Designing a minibinder against a bacterial protein similar to oligosaccharide deacetylase

Target sequence, possibly a single domain of the protein: MRPVITQVKAEIKKILGSLTSVVTKDRVAALTFDDGPHPEFTPQVLDVLDRHRAQATFFMVGQAAKQYPDLVRRVGEAGHAIGGHSWDHSSFRRLTGSERRRQMLACQEALAPYGSPLVRPPYGEQSLAARLDAFRLGYEVVGWSFDVGDWYELDASLMANRLVEWLQPGSVVLLHDALFDQSKPASERKHERQSHADRKFMLKALDEALKRLSGRYHFVTVPELLRRGSPYRTFWFKKFVY

Starting minibinder, 66 residues: MRLSRREFRAFFSLFVKFVSAFSDFFDDDNDDIDDFEEREENAGYSERILRLILFFVRYLRRRRRR

Structure prediction before any mutation:
Amino acid sequence: MRPVITQVKAEIKKILGSLTSVVTKDRVAALTFDDGPHPEFTPQVLDVLDRHRAQATFFMVGQAAKQYPDLVRRVGEAGHAIGGHSWDHSSFRRLTGSERRRQMLACQEALAPYGSPLVRPPYGEQSLAARLDAFRLGYEVVGWSFDVGDWYELDASLMANRLVEWLQPGSVVLLHDALFDQSKPASERKHERQSHADRKFMLKALDEALKRLSGRYHFVTVPELLRRGSPYRTFWFKKFVY
Amino acid sequence: MRLSRREFRAFFSLFVKFVSAFSDFFDDDNDDIDDFEEREENAGYSERILRLILFFVRYLRRRRRR
Repeated sequence: MRPVITQVKAEIKKILGSLTSVVTKDRVAALTFDDGPHPEFTPQVLDVLDRHRAQATFFMVGQAAKQYPDLVRRVGEAGHAIGGHSWDHSSFRRLTGSERRRQMLACQEALAPYGSPLVRPPYGEQSLAARLDAFRLGYEVVGWSFDVGDWYELDASLMANRLVEWLQPGSVVLLHDALFDQSKPASERKHERQSHADRKFMLKALDEALKRLSGRYHFVTVPELLRRGSPYRTFWFKKFVY
Repeated sequence: MRLSRREFRAFFSLFVKFVSAFSDFFDDDNDDIDDFEEREENAGYSERILRLILFFVRYLRRRRRR
């Protein structure tokens, strides 16, 4: 019989935990891409994934999905999973409950019929209320195992090395097929690049890393990863509670 | 079974206090069974209080999508 505190922890993790990896012995991992679709770079990501017979998961901003519905269809029909990344990239922590729920539902509508019940909060910013809203609306909240730094790093070989060296069975990898930064002026980020200009270094790194990982890992969607093992969930509560 | 508005507020307040006070408790680096038992002894919550929290969490899960 498990102690009551163990049962409490397990049940609370099912409500409030963010998926960051899956416990598995299989050499499978999930590549995930935030902030798309982008008319220039999302097609190039799809081409790299296809060349390497990899599937991935895209967390799309609802406004972008509505603007480029043919790209949403193309991503879904290529066998990739699609989740939500808010409507307009607002922080879920800073929205009212009603606005936050509207953002999640409006995003899901723009992804239909291809969207999975997955959400990644913009900026990784969460609160207890935001996590409860995601749970009650039926979403899995998806974080990541590691971040290769493709939103600030220009060295493609360095990013490829990070991806190859940090990958473990069940990893969830954070990447970006577009860059979005409504919350901060570009002048306040010394290493940020314009989103439409920056993806070529990530694309080169991705192609190199997938070549080096060929035959060693199978890249799957987040839903498939969850079928391959036990979800590992963490709490980022301290980072996001003021 | 369905909680009254007053009962829900009381359980919710207890739940929020517990989660806020013990956010580090859910760090998986601390999930060792021996560490878990030691933390339970040092947590200060009675088994009865923990069972109330467990009840409420299960109540929230049952009412998902309603």

The site centres on the target's N-terminal helix, where nonpolar V4, I5, V8, I12, I15 and L16 lie among polar Q7, K9, E11, K13 and K14. Target L128, L132, F135, F235 and F237 offer further hydrophobic surface. The binder meets the site with three helices and an acidic loop between helices 1 and 2.

Every structure here, and every gain, loss or tie, is computed rather than measured. Each candidate is built from and compared with the template, the best design so far, which changes only when a candidate outperforms it. From here on, residues belong to the binder unless marked as the target's.

1. Predicted binding to the target after F12Y/F56L: reduced. In helix 1, Y12 rests against target L132 as F12 does, while position 56 in helix 3 has no lasting contact in either form. The losses appear elsewhere, as F18, S23 and D24 leave target I5, F237 and K238, respectively. The contacts at the mutated positions do not explain the decline.

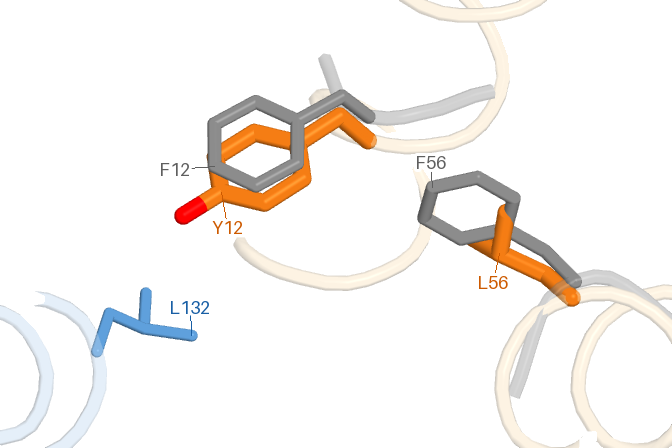
F12Y/F56L is shown with target L132, with old side chains gray, new ones orange and target residues blue. Here and below, any dashes link polar atoms that lie close in one sampled model; the text counts only contacts that most of the models share.

2. Due to F18M/F36I/V57L, the modelled interaction is undermined. In helix 1, M18 keeps target V8 and I12 but loses target I5. In helix 2, I36 also leaves target I5, meeting target K9 instead. L57 in helix 3 adds target V8, and the binder shifts. Uncovering target I5 may cost more than the new packing returns.

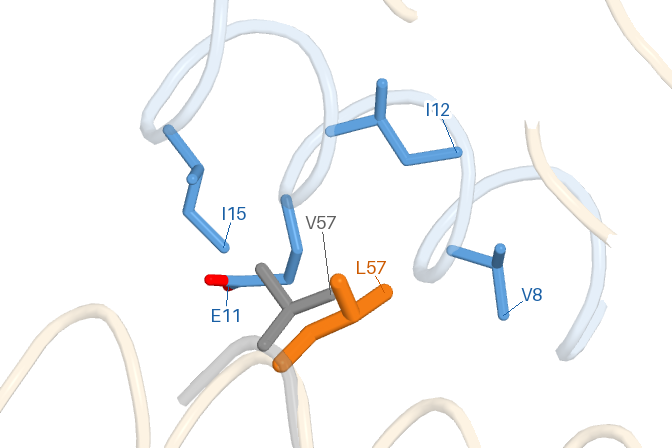
V57L is shown with target V8, E11, I12 and I15.

3. If the binder takes on S23T/D24E/D28V, its engagement with the target is predicted to be impaired. Loop positions 23 and 24 give up target F237 and K238, and T23 only grazes target L128. V28 trades a salt bridge with target K13 for a backbone hydrogen bond to target W236 as the binder moves. The missing charge pair is one plausible cause.

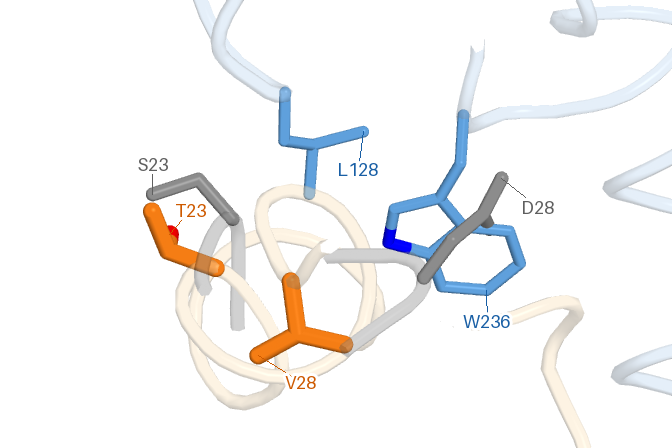
D28V and S23T appear with target L128 and W236.

4. Against the target, the F26Y/R51K/R61F form is predicted to perform worse than the template. Loop residue F26 nestles against target K9, I12 and F235, whereas Y26, in a shifted binder, merely brushes target W236 and F237. In helix 3, K51 retains target V4, and F61 keeps target I15 but loses target K14 and the salt bridge to target E11. Either region could be responsible.

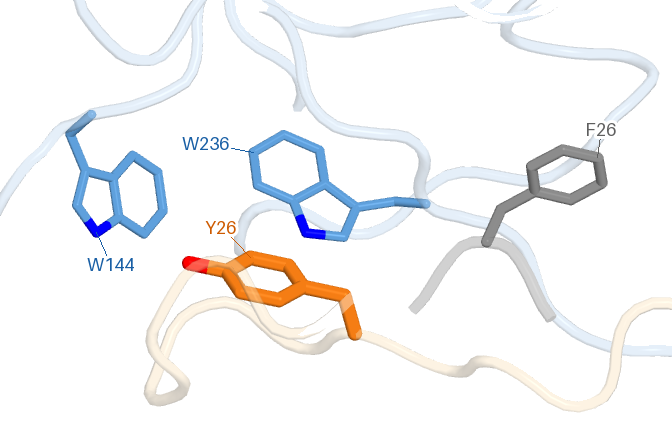
F26Y is drawn with target W144 and W236.

5. Put simply, F18W/D28A/D31K is expected to make this binder stick to the target less tightly. W18 covers target I5, V8 and I12, just as F18 does. The loop, however, forfeits the salt bridges from D28 to target K13 and from D31 to target K9, and the binder shifts. Replacing acids with alanine and lysine probably suits this positively charged edge poorly.

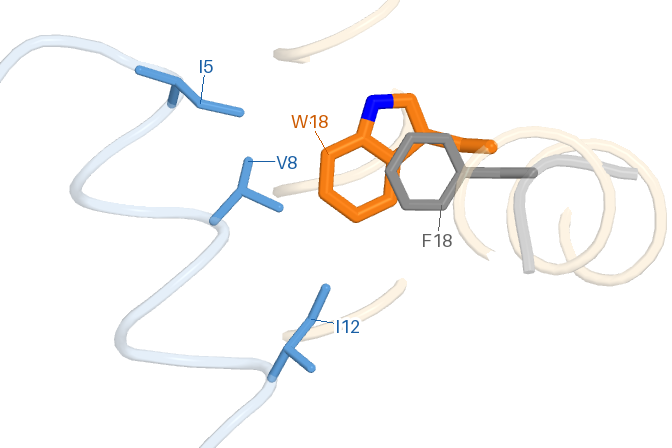
F18W is shown with target I5, V8 and I12.

6. Predicted binding to the target after R64Q/R65Y: essentially unchanged. Near the end of helix 3, R64 lies against target F135 and G138 and hydrogen-bonds to the backbone of the former. Q64 keeps none of this, and position 65 makes no lasting contact either way. The R64 contacts therefore seem dispensable here.

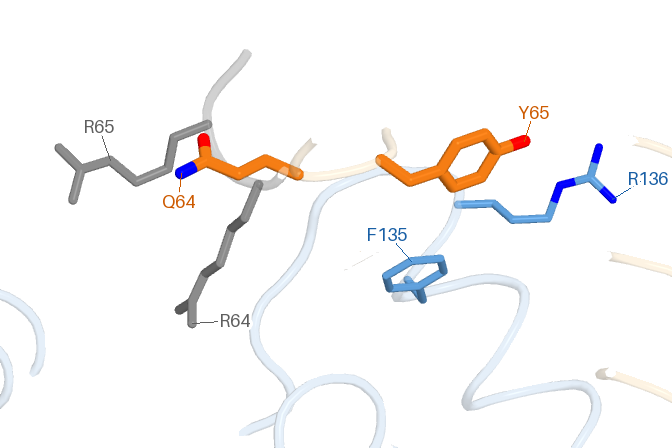
R64Q/R65Y appears with target F135 and R136.

7. Due to E41R/R61L, the modelled interaction is reinforced. R61 forms a salt bridge with target E11 but also holds a positive charge near target K14. L61 removes that like-charge pairing and fits against target E11, K14, I15 and F135. This may outweigh losing the bridges from both R61 and R58 to target E11. R41 in helix 2 has no persistent contact, though its charge could contribute. This candidate becomes the template.

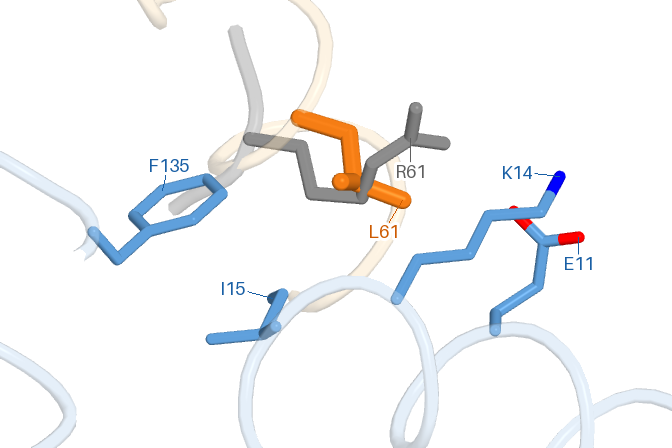
R61L is drawn with target E11, K14, I15 and F135.

8. If the binder takes on F26Y/F36N, its engagement with the target is expected to be preserved. Y26 keeps target K9 and exchanges target F235 for F237, while N36 releases target I5. The binder resettles, bringing V19 onto target W236 and F22 onto target K9, which may compensate. F26Y, also present in candidate 4, can thus be tolerated in some settings.

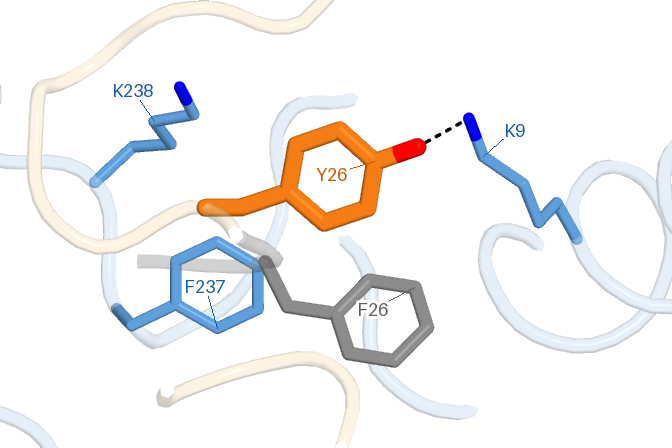
F26Y is shown with target K9, F237 and K238.

9. Against the target, the S23Y/I33E form is predicted to perform on a par with the template. Position 23 moves from target F240 to target F237, swapping one aromatic partner for another. Position 33 in helix 2 skims target T6 before and target M1 after. Such an even exchange is consistent with the tie.

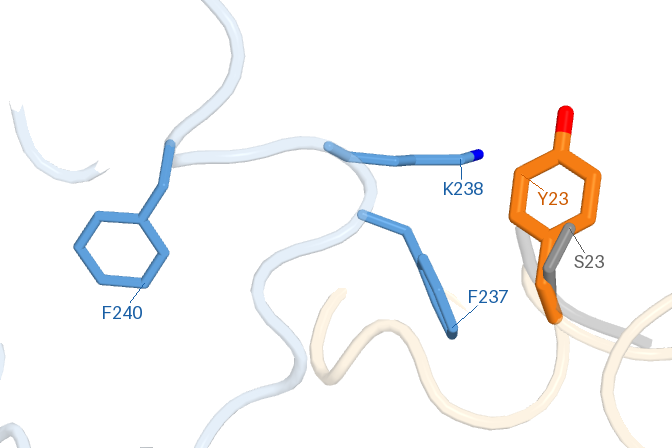
S23Y appears with target F237, K238 and F240.

10. Put simply, V19D/D31L/R64M is predicted to make this binder stick far less tightly. The candidate cannot be placed reliably on the target, so only the old contacts offer clues. V19 in helix 1 touches target L16, D31 pairs with target K9, and R64 hydrogen-bonds to the backbone of target F135 and Y139. Burying a charge is costly, making D19 a reasonable suspect, although the other mutations also remove interacting groups.

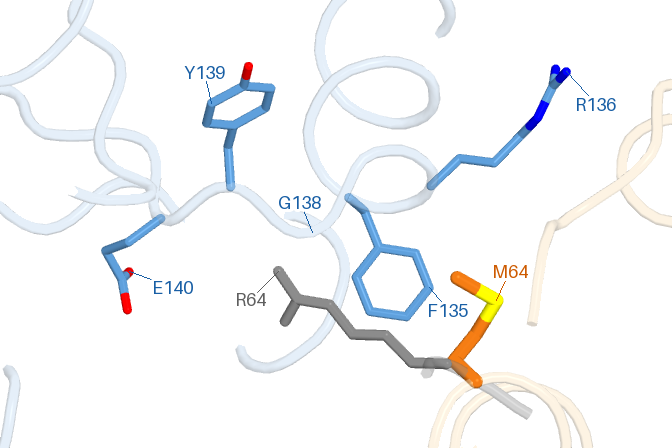
R64M is drawn with target F135, R136, G138, Y139 and E140.

11. Predicted binding to the target after V57S/R64T: reduced. V57 sits against target E11, I12 and I15, which the smaller, polar serine scarcely reaches. T64 still touches target F135 but drops the hydrogen bonds to the target backbone. Since candidate 6 tolerates losing R64, weaker hydrophobic packing at position 57 is the likelier explanation.

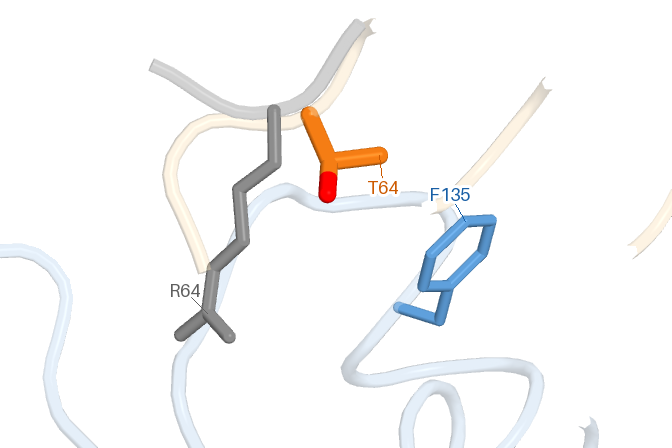
R64T is shown with target F135.

12. Due to S23D/F25Y/L50A, the modelled interaction is undermined. In the loop, D23 leaves target F240 and only grazes target W236, while Y25 maintains the contact with target K9. In helix 3, L50 covers target V4 and I5, but alanine hardly reaches them. Thinner coverage of these nonpolar residues may explain the drop, perhaps together with the new charge at position 23.

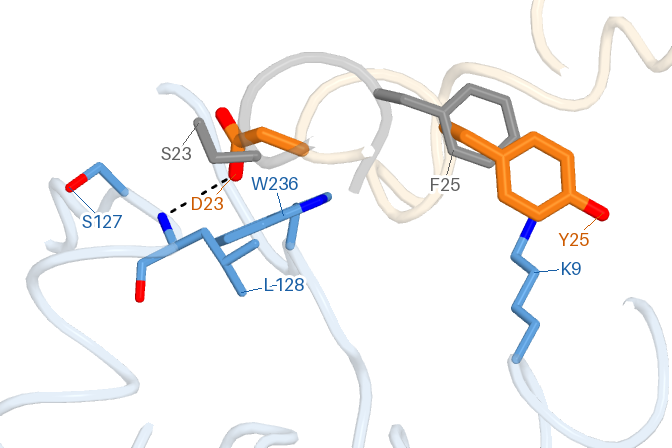
S23D and F25Y appear with target K9, S127, L128 and W236.

13. If the binder takes on S23F/L54M, its engagement with the target is predicted to be severely impaired. F23 moves from target F240 to target S127, L128, R131 and F235. In helix 3, M54 keeps leucine's partners, target Q7, V8 and E11. Meanwhile F12 loses target L132, and R58 loses its hydrogen bond to target Q7. These changes do not clearly explain so large a fall, and the tolerated S23Y argues against blaming bulk alone.

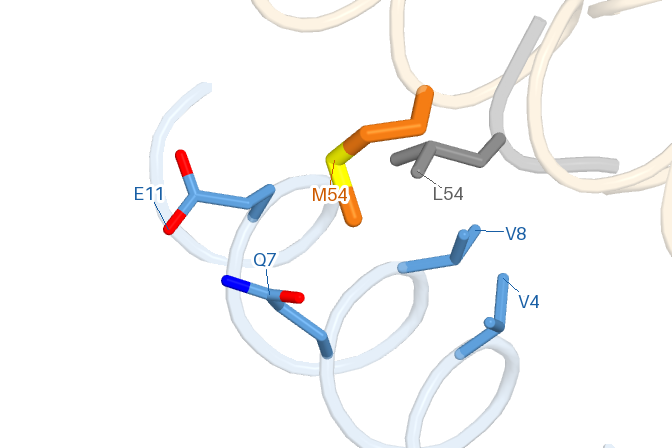
L54M is drawn with target V4, Q7, V8 and E11.

14. Against the target, the F18V/V19L/S20M form is predicted to perform worse than the template. Along helix 1, L19 keeps target L16 and adds target I12 and L128, and M20 finds a new partner in target Y242. V18, however, loses the ring's hold on target I5, V8 and I12. That loss at the centre of the site probably outweighs the gains.

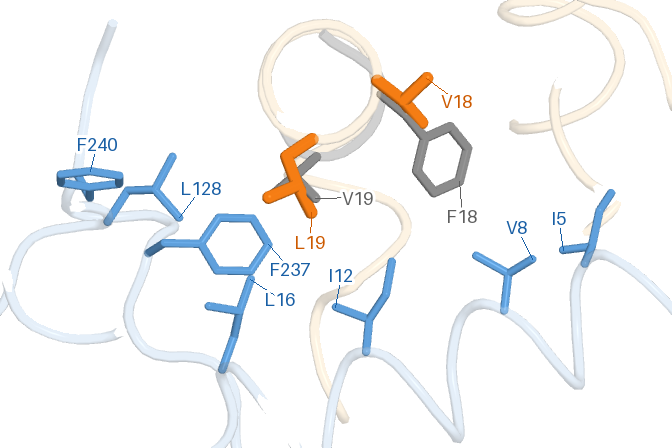
V19L and F18V are shown with target I5, V8, I12, L16 and L128.

15. Put simply, V19I/I33P/E40F is expected to make this binder stick to the target more tightly. I19 reaches target I12 and L128 as well as L16. In helix 2, F40 covers target I5, which glutamate only brushes, while F36 and L50 withdraw from it. P33 has no lasting contact, but nearby D34 and E37 gain salt bridges with target R2, and E47 hydrogen-bonds to the backbone of target M1. Hydrophobic fit and charge pairing may both help. All three mutations enter the template.

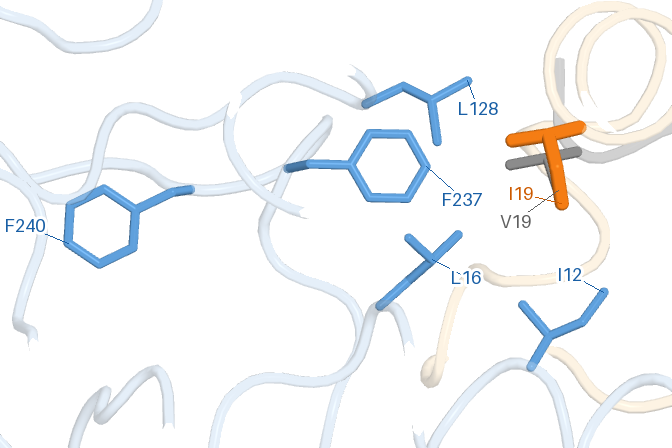
V19I appears with target I12, L16, L128, F237 and F240.

16. Predicted binding to the target after F22N/E38R: about the same. Neither loop position 22 nor helix 2 position 38 holds on to the target, before or after. Other contacts rearrange: D29 gains a salt bridge with target K238, for example, while I19 loses target I12. The gains and losses appear to cancel.

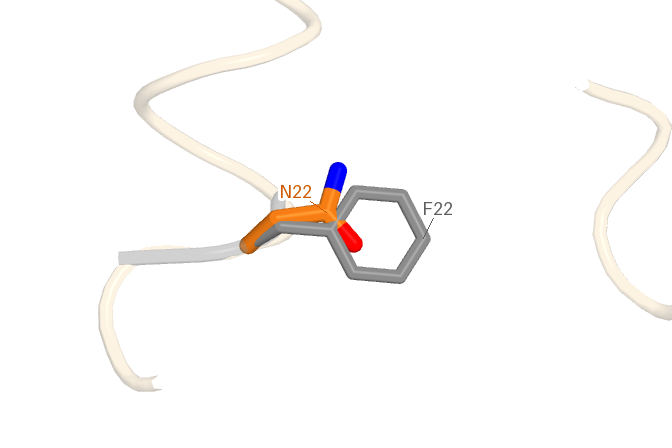
F22N is shown with no target residue near enough to draw.

17. Due to F12W/D24E/D35Y, the modelled interaction is reinforced. The larger W12 ring keeps target L132 and extends to target R136, whose long, cationic side chain suits an aromatic partner. Positions 24 and 35 remain without persistent contacts, yet D27 and N30 gain backbone hydrogen bonds to target K9, and D28 meets target F235. V16 and I19 surrender some packing. The benefit could come from the ring, the loop or both, and this candidate becomes the template.

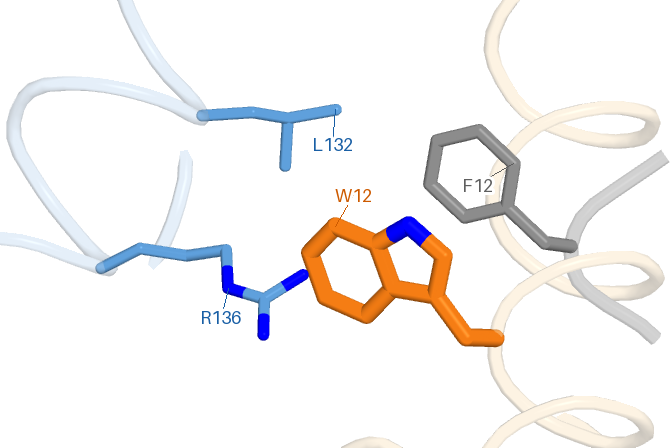
F12W is drawn with target L132 and R136.

18. If the binder takes on F40E/R41E/L61R, its engagement with the target is expected to be severely impaired. All three mutations restore starting residues. E40 releases target I5, and E41 loses a faint contact with target M1. R61 regains its salt bridge to target E11 but again sits near the like charge of target K14, and D34 no longer pairs with target R2. The result supports the earlier mutations as a group, without separating their effects.

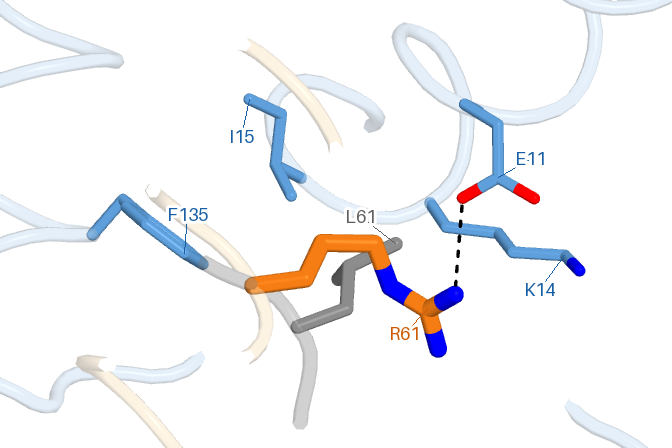
L61R is shown with target E11, K14, I15 and F135.

The best design overall is candidate 17, which carries F12W/V19I/D24E/I33P/D35Y/E40F/E41R/R61L. It is predicted to bind far better than the starting design, and its interface is modelled with confidence.

Final sequence: MRLSRREFRAFWSLFVKFISAFSEFFDDDNDDPDYFEERFRNAGYSERILRLILFFVRYLLRRRRR

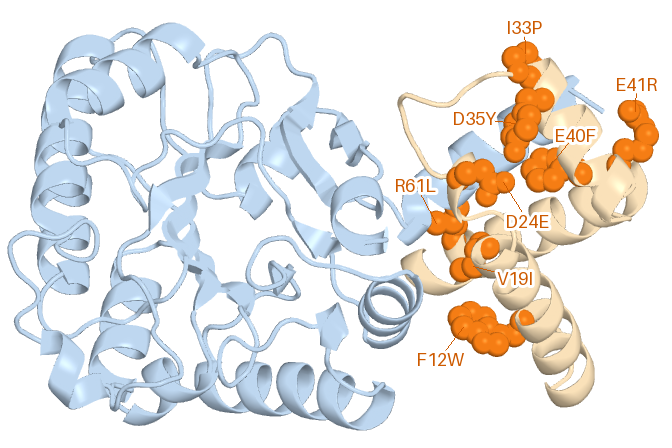
The whole final complex is shown with the target pale blue, the binder pale orange and the side chains that differ from the start as orange spheres.

The predictions favor a hydrophobic cover over the target's N-terminal helix, although mutations always come in groups here, so single-position preferences are inferences. F15 and F18 meet target I12, I19 meets target L16, and F40 meets target I5. Along helix 3, L50, L54, V57, L60 and L61 follow the target from V4 to I15. At position 61, beside target K14, leucine appears preferable to arginine despite the sacrificed salt bridge. At position 12, the favored design has a tryptophan spanning target L132 and R136.

Around this core, the predictions favor acids facing the target's positive charges: D28 for target K13, and D34 and E37 for target R2. They also favor a loop that makes backbone hydrogen bonds to target K9. Positions 22, 38, 64 and 65 seem more forgiving. The changes they suggest avoiding are replacing F18, shrinking L50 or V57, placing an acid at position 19 or 40, and stripping the loop of D28 or D31.